# A minibinder against a cyanobacterial LytR/CpsA/Psr C-terminal domain protein

Our starting design was an 87-residue minibinder that set three helices against its target, a LytR/CpsA/Psr regulator C-terminal domain-containing protein from Cyanophyceae. Every structure and every effect on binding came from computation, and none was measured.

The target, possibly one domain of the full protein: MIVMVSGSRCIQELPTPAIISLNKIIELEFKVILGDAPGVDNLVQQYLKSQGYQNVTVYYAMFNGNGKPRNSNGFKTVGVYGNYVDRDQQMCAIANYGLAIWDGKSRGTAANIQRVKRTKVIFA

The starting binder: QSAEEREAEFNRKLDVAFAFIERAVQSPEGRAAFRRFADRLNALEGGNNRLFRVYVETVARLLSQGVSPDNFRGIFDEAFRQIVRAR

This is the structural model for those sequences.
């Protein structure tokens, strides 16, 4: 099972409901895929690293075939040819479930909520 | 109405909901109303894709009916009620 985690760039800390959901993902040994952005992406990476969870892959955009992840925290990385939308579409296409940590205004997170049919949404 | 037209209409409602949130978070009252809404929804194990659409549709509907965009608590409380009914 593959869970795509996404969320807002402006969030400074993970809310308790997000931590509870991540602990369930760890317990069930689901593969986590997520982006490299500041905010939710980096906070979730940091949390999973702190728990010793290694079944994590960080996706980043390779504009014109070039690029490096902004944040990967030592996890496996996958570069996606194209822009951030291309990256997100590729992740959404392989995900079985979504976990979205959304501030009510992030447009990228709202788009991912609509693309992954079974997404848990946490307002943060 | 085609699937394309339905999705475009939803995206316009989503833009309305974004503007409402951006307005709400600029005041202590709006931030408190949003926090209350988020905490109550998260206590019901959060939401899902369908309930996300209920939220967006409800906010857009209330504003189109003339509810003041500064009535943060009233709008968030009604969105919560509609989410609970839709569960």
């Amino acid at each position: 099972m593959i869970v795509m985690v996404s969320g807002s760039r402006c969030i400074q800390e993970l809310p308790t409901p997000a931590i509870i959901s991540l602990n369930k993902i760890i317990e069930l040994e689901f593969k986590v895929i997520l982006g490299d952005a500041p905010g939710v992406d980096n906070l979730v990476q940091q949390y999973l690293k702190s728990q010793g969870y290694q079944n994590v892959t960080v996706y980043y955009a390779m504009f014109n075939g070039n690029g490096k992840p902004r944040n990967s925290n030592g996890f496996k990385t996958v570069g996606v040819y194209g822009n951030y939308v291309d990256r997100d579409q590729q992740m959404c296409a392989i995900a079985n479930y979504g976990l979205a940590i959304w501030d009510g205004k992030s447009r990228g997170t709202a788009a991912n909520i609509q693309r992954v049919k079974r997404t848990k949404v946490i307002f943060a | 109405q085609s699937a394309e037209e339905r999705e475009a209409e939803f995206n316009r409602k989503l833009d309305v909901a974004f503007a409402f949130i951006e307005r709400a978070v600029q005041s202590p009252e709006g931030r408190a109303a949003f926090r209350r809404f988020a905490d109550r929804l998260n206590a019901l194990e959060g939401g899902n894709n369908r309930l996300f659409r209920v939220y967006v549709e409800t906010v857009a509907r209330l504003l189109s009916q003339g509810v003041s965009p500064d009535n943060f608590r009233g709008i968030f409380d009604e969105a919560f009620r509609q989410i609970v009914r839709a569960r």

Let's see how the two sat together. On the binder's helix 1, Phe10 rested against the target's Gln114, Asp15 formed a salt bridge with the target's Arg107, and Phe18 and Ile21 lay over the region around the target's Gly104 and Lys105. On helix 2, Phe34, Phe37, Ala38 and Leu41 gathered around the target's Phe123, while Asn42 hydrogen-bonded to that residue's backbone.

In the following loop, the binder's Gly47 made a main-chain hydrogen bond with the target's Val121. On helix 3, Asn49 bonded to the target's backbone, and Phe52 and Tyr55 met the target's Trp102. Each mutant was made from, and compared with, the best design at that point, which we'll call the parent.

## Helix 1 and the loop into helix 3

The first mutant had tyrosine in place of Phe18 and glycine in place of Glu45. It came out far ahead in the prediction and became the parent. Phe18 had touched the target's Trp102, Gly104, Lys105, Arg107 and Ala110; the more polar tyrosine kept only Lys105 and Arg107. Binder residue 45 merely grazed the target's Lys120, before and after. These contacts did not explain the gain, and neither replacement could be credited alone.

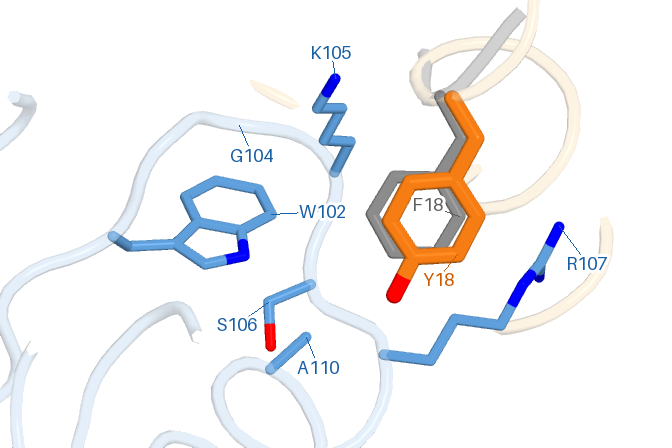
Tyrosine (orange) in place of the binder's Phe18 (gray), with the target's Trp102, Gly104, Lys105, Ser106, Arg107 and Ala110 in blue. Each close-up shows one of several predicted models, with close polar atoms joined by dashes; some don't hold up in repeat predictions, and the text doesn't count them.

Leucine in place of Gly47 was predicted to be neutral, so the parent stayed. The loop kept its main-chain bond to the target's Val121, and the new side chain reached the target's Phe123. Elsewhere, helix 1 gained contacts while the binder's Phe34, Asn49 and Phe52 gave some up, so gains and losses may have cancelled.

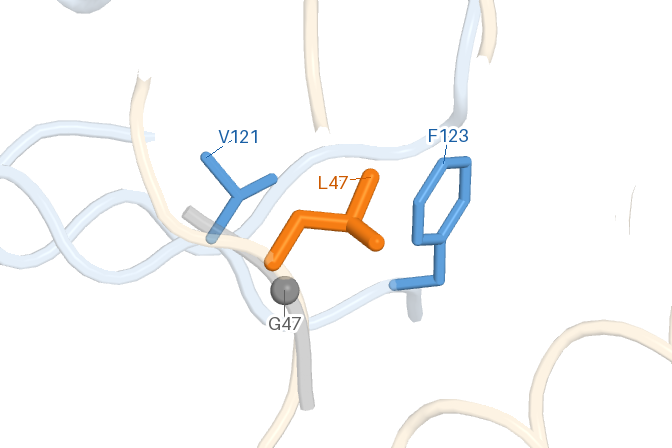
Leucine in place of Gly47, beside the target's Val121 and Phe123.

With serine in place of Asn49, the mutant fell far behind in the prediction. Serine still hydrogen-bonded to the target's backbone at Ile113, Val116 and Thr119, and added Lys117, but it no longer nestled against Thr119. Asparagine's longer amide may have filled this site better than a small hydroxyl could.

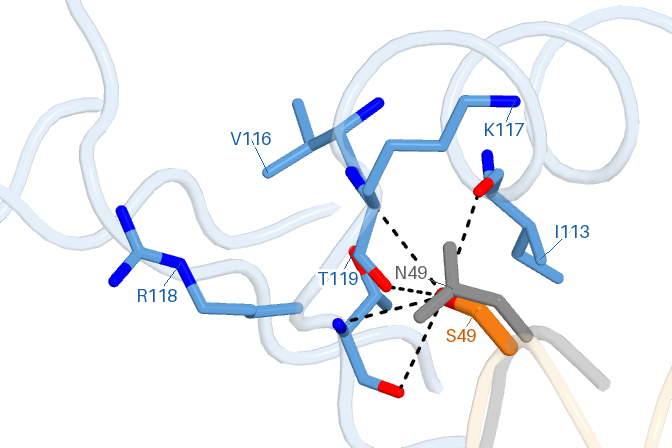
Serine in place of Asn49, with the target's Ile113 and Val116 through Thr119.

## The aromatic residues of helix 3

Glutamine in place of Tyr55 was predicted to be strongly deleterious. The tyrosine had spanned the target's Trp102 and Phe123, and without it the binder could not be placed reliably. A flexible amide was probably a poor substitute for a broad ring against these aromatic neighbours.

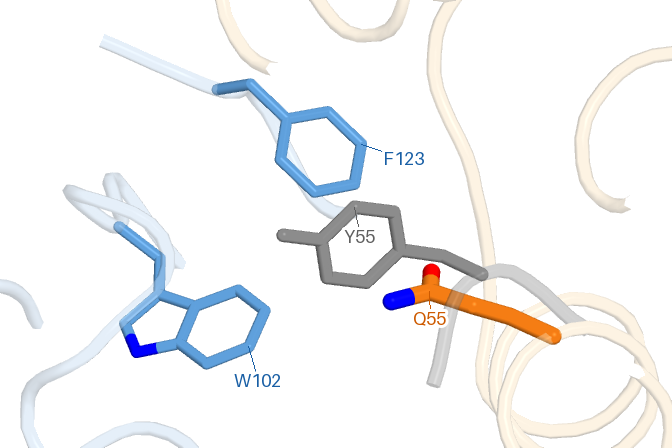
Glutamine in place of Tyr55, near the target's Trp102 and Phe123.

Glutamate in place of Tyr55 also came out far behind in the prediction, again with no dependable arrangement of the complex. It removed the same ring and offered a negative charge to a largely nonpolar patch. Together, these mutants suggested that the ring itself mattered.

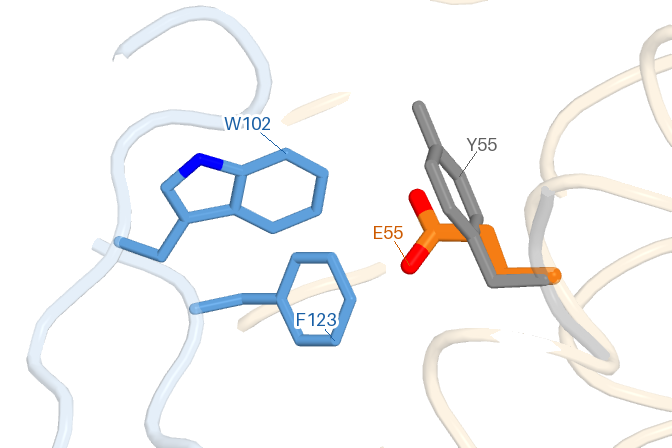
Glutamate in place of Tyr55, laid onto the parent's pose, with the target's Trp102 and Phe123.

Methionine in place of Phe52 was predicted to be deleterious. It kept contact with the target's Trp102, Ile113 and Gln114 but lost Ala110, and the binder's Asn49 drew away from the target's Thr119. A new salt bridge from the binder's Glu22 to the target's Lys105 evidently did not compensate. Methionine, though hydrophobic, may have covered this surface less well than a rigid ring.

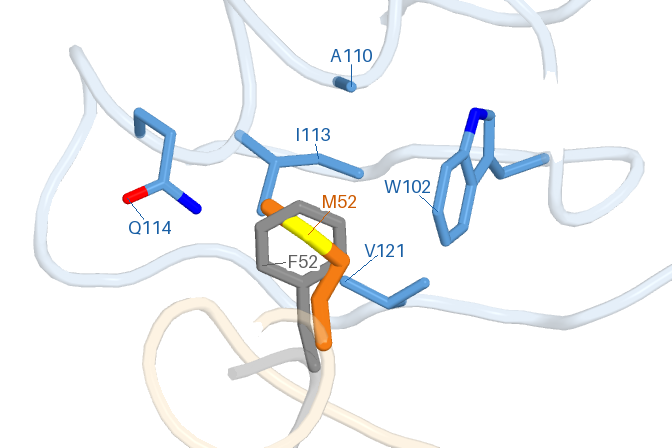
Methionine in place of Phe52, among the target's Trp102, Ala110, Ile113, Gln114 and Val121.

## Around the target's Phe123 and Gln114

With valine in place of Leu41, the mutant came out ahead in the prediction and took over as parent. Both side chains lay against the target's Phe123, so the contacts gave no clear reason. Perhaps the shorter valine left that ring a more comfortable space while keeping its surroundings hydrophobic.

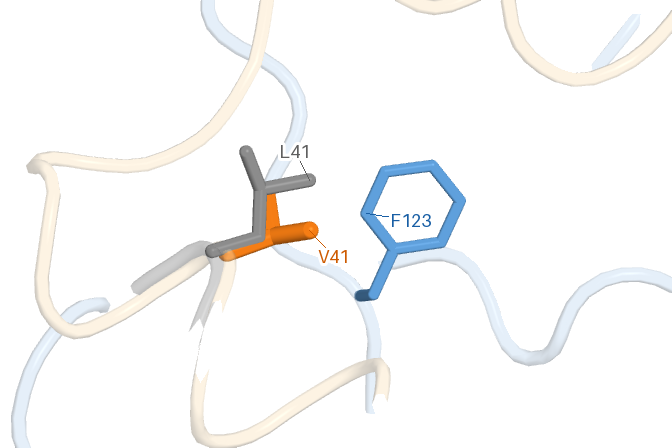
Valine in place of Leu41, next to the target's Phe123.

Valine in place of Phe10 was predicted to be severely deleterious. The phenylalanine had leaned on the target's Gln114, and the mutant gave no trustworthy model of the complex. Valine may have been too short to reach, or may have supported helix 1 less well.

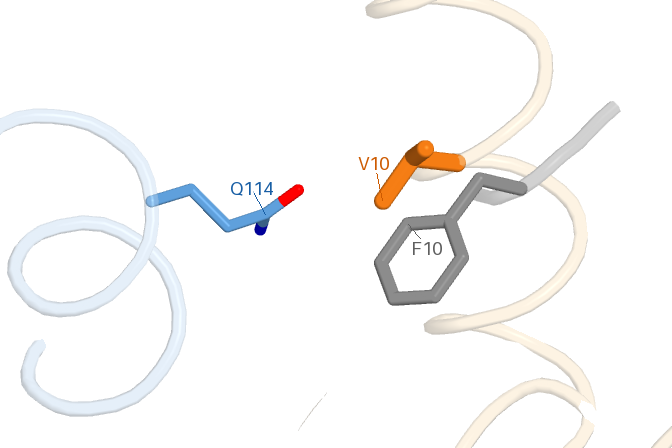
Valine in place of Phe10, with the target's Gln114.

Arginine in place of Phe37 left the binder far behind in the prediction. The ring had touched the target's Phe123, whereas arginine found no lasting partner. The whole binder shifted: helix 1 made new contacts, but Phe10 left the target's Gln114, and Tyr18 and Ile21 left the target's Lys105. A charge was probably hard to accommodate in this hydrophobic cluster.

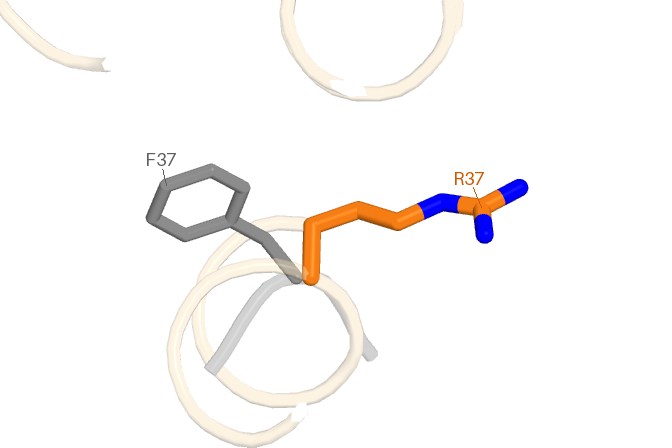
Arginine in place of Phe37, with the parent laid onto the new pose and no target residue near enough to draw.

The mutant with tryptophan in place of Gly45 came out behind in the prediction. Glycine had brushed the target's Lys120, while tryptophan made no consistent contact. Since glycine can adopt backbone angles that other residues resist, the cost may have lain in the shape of the loop.

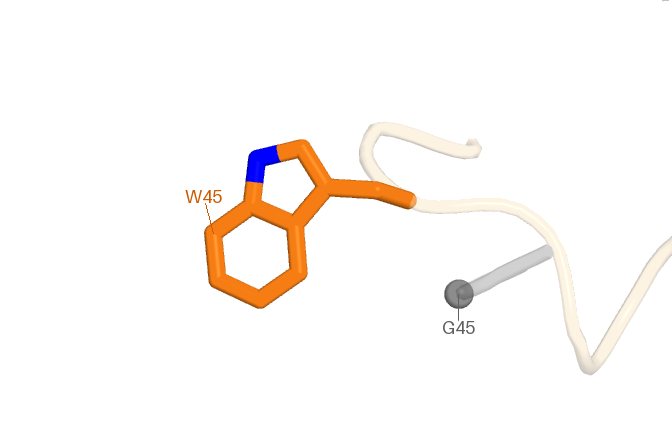
Tryptophan in place of Gly45, with no target residue close enough to show.

Tyrosine in place of Glu7, together with leucine in place of Phe52, was predicted to be highly deleterious. Glu7 had only skimmed the target's Gln114, while Phe52 had lain against the target's Trp102, Ala110, Ile113 and Gln114. The mutant's position on the target was uncertain. Losing the ring was a plausible cause, given the methionine result, but the replacements could not be separated.

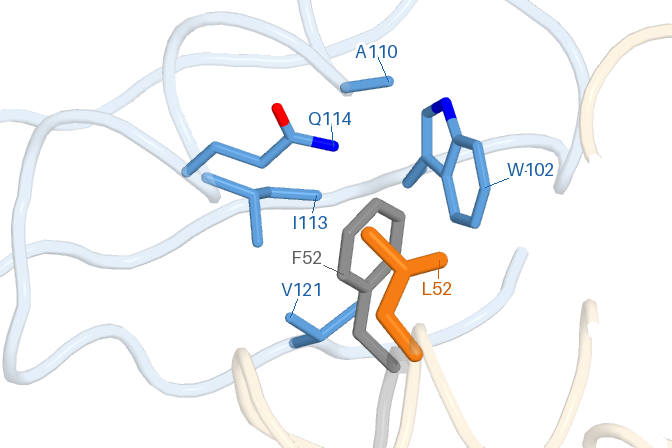
Leucine in place of Phe52, with the target's Trp102, Ala110, Ile113, Gln114 and Val121.

## The loop and its flanking helices

Leucine in place of Gly47, now in the parent carrying Val41, was predicted to be beneficial and was carried forward. As before, it kept the main-chain bond to the target's Val121 and reached Phe123. The binder's Phe34 and Asn42 also closed on that ring, although Phe34 left the target's Asp103 and Ala124.

Recall that this replacement had been neutral alongside Leu41. The parents differed only at that position, so the smaller valine may have made room for Leu47 around the target's ring.

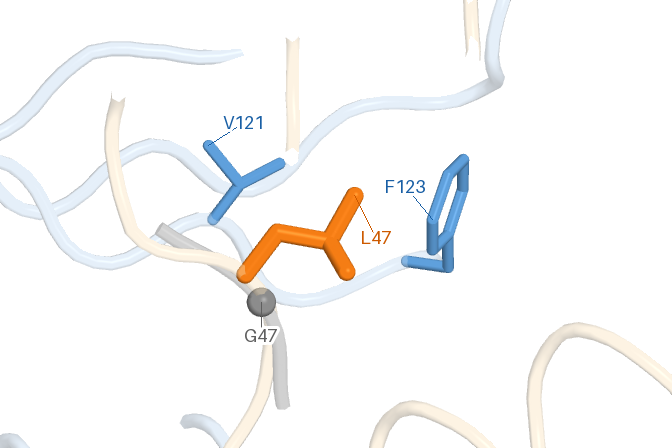
Leucine in place of Gly47, with the target's Val121 and Phe123.

Methionine in place of Phe34 put the mutant behind in the prediction. It lost the target's Phe123 and made only glancing contact with the target's Asp103 and Ala124. The binder's Val41 also parted from Phe123, suggesting that the residues around this ring held one another in position.

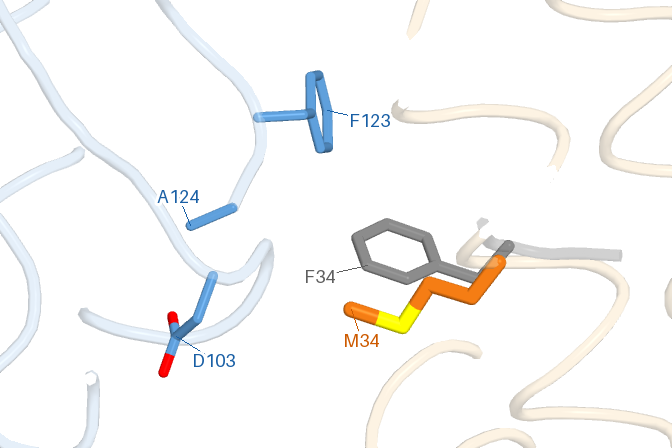
Methionine in place of Phe34, near the target's Asp103, Phe123 and Ala124.

For phenylalanine in place of Gly46, the predicted effect was strongly deleterious. Glycine had lightly touched the target's Val121 and Ile122, but the ring settled against neither. The binder's Leu47 gained contact with Val121, while its Glu22 lost the target's Lys105. Such modest changes hardly explained the drop; strain in the loop was one possibility.

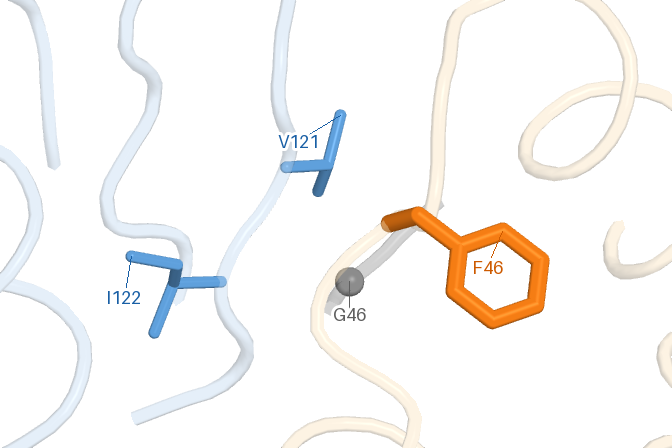
Phenylalanine in place of Gly46, with the target's Val121 and Ile122.

Methionine in place of Phe52, this time alongside Val41 and Leu47, came out far behind in the prediction. Here the ring had touched the target's Trp102 and Ile113. Methionine kept only Trp102, and the binder's Tyr55 lost its own contact with that tryptophan. Phe52 may therefore have helped to position its aromatic neighbour.

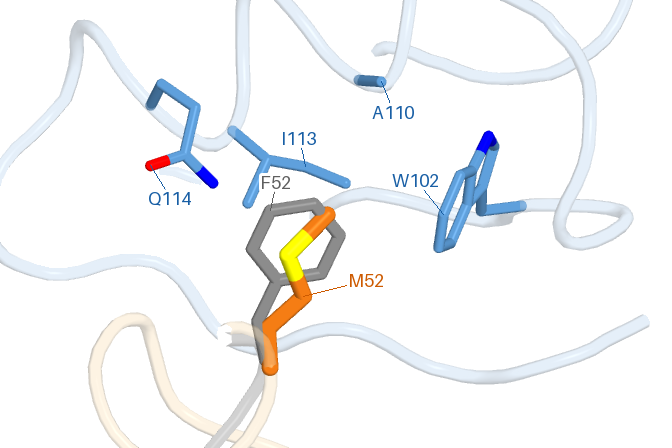
Methionine in place of Phe52, beside the target's Trp102, Ala110, Ile113 and Gln114.

Aspartate in place of Gly46 was predicted to be sharply deleterious. The faint contact with the target's Val121 and Ile122 disappeared, although the binder's Phe34 and Leu47 gained contacts. A small charged residue and a large nonpolar one had now fared alike, which pointed to a need for glycine's size or backbone freedom.

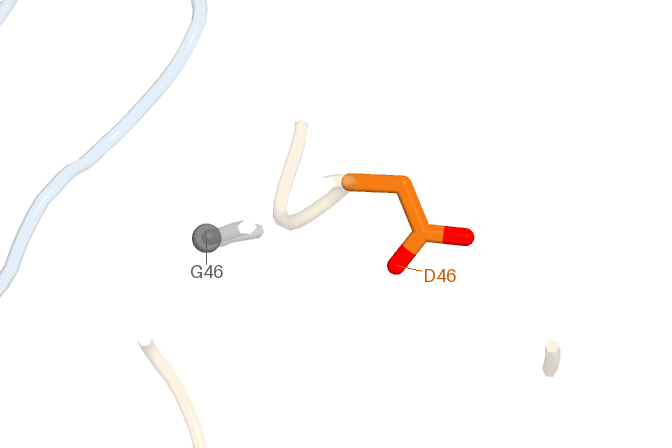
Aspartate in place of Gly46, with the parent laid onto the new pose and no target residue near enough to draw.

With glutamate in place of Val41, the design dropped far behind in the prediction. Valine had rested on the target's Phe123, and the mutant could not be positioned with confidence. Unlike leucine or valine, a carboxylate would probably pay heavily for shedding water beside that ring.

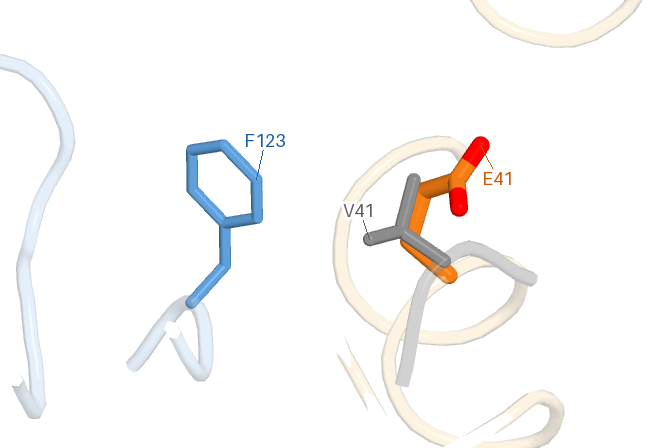
Glutamate in place of Val41, with the target's Phe123.

## The face of helix 1

Isoleucine in place of Tyr18 was predicted to be strongly beneficial, and this mutant became the parent. The tyrosine had by then been touching the target's Trp102, Lys105, Arg107 and Ala110. Isoleucine kept just Lys105 and Arg107, while the binder's Phe34 regained the target's Asp103. The contacts did not account for so large a gain, though a compact aliphatic group may have suited the hydrocarbon stems of lysine and arginine.

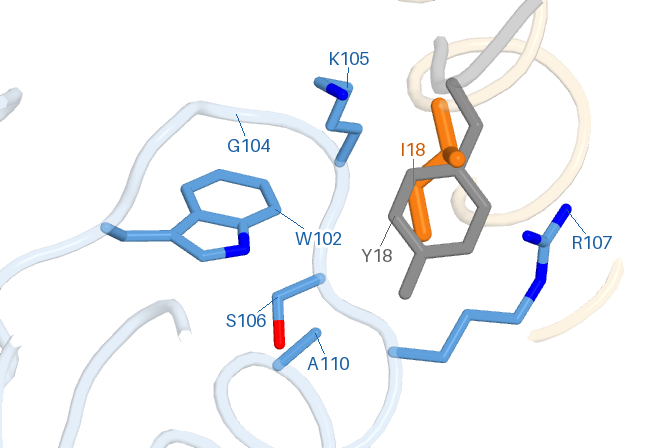
Isoleucine in place of Tyr18, with the target's Trp102, Gly104, Lys105, Ser106, Arg107 and Ala110.

Isoleucine in place of Glu7 came out about level in the prediction and was not kept. Glutamate had scarcely reached the target's Gln114, and isoleucine made no persistent contact. The binder's Asn49 added a hydrogen bond to the backbone of the target's Lys117, to no evident advantage. Position 7 seemed peripheral.

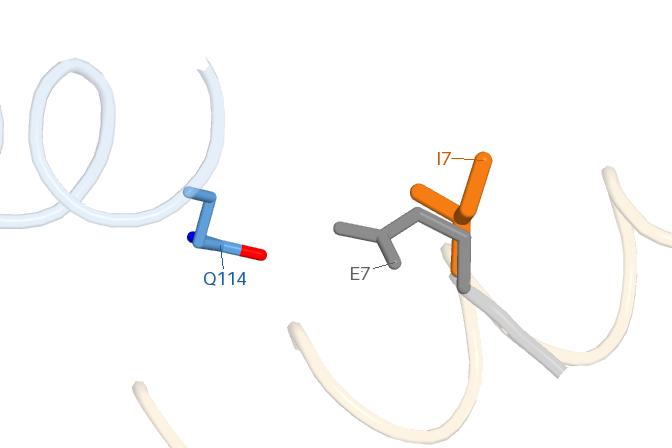
Isoleucine in place of Glu7, with the target's Gln114.

## The whole interface

The best design had isoleucine in place of Phe18, valine in place of Leu41, glycine in place of Glu45 and leucine in place of Gly47. It came out far ahead of the start in the prediction, with a confidently modelled interface.

Its sequence: QSAEEREAEFNRKLDVAIAFIERAVQSPEGRAAFRRFADRVNALGGLNNRLFRVYVETVARLLSQGVSPDNFRGIFDEAFRQIVRAR

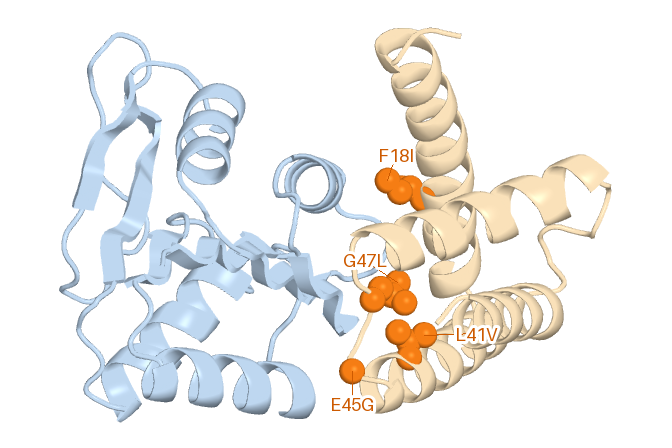
The final complex, with the target in pale blue, the binder in pale orange and the side chains that differ from the start as orange spheres.

So what did this target want from a binder? The predictions favored a hydrophobic enclosure for the target's Phe123, with aromatic rings at binder positions 34 and 37, Ala38 alongside, and a compact Val41 paired with Leu47. They favored the rings of Phe52 and Tyr55 against the target's Trp102. On helix 1, they preferred a large Phe10 at the target's Gln114 and an aliphatic Ile18 against the target's Lys105 and Arg107.

Along the target's backbone, they favored asparagine at binder position 49 and a loop with glycines at 45 and 46, leading into the main-chain bond to the target's Val121. The binder's Asp15 salt bridge and Asn42 hydrogen bond were present in both the starting and final designs, though neither residue was varied.

The choices to avoid, by these predictions, were charges beside the target's Phe123, non-aromatic substitutes for the binder's rings at 10, 34, 37, 52 and 55, a shortened side chain at 49, bulk at 45, and giving up glycine at 46.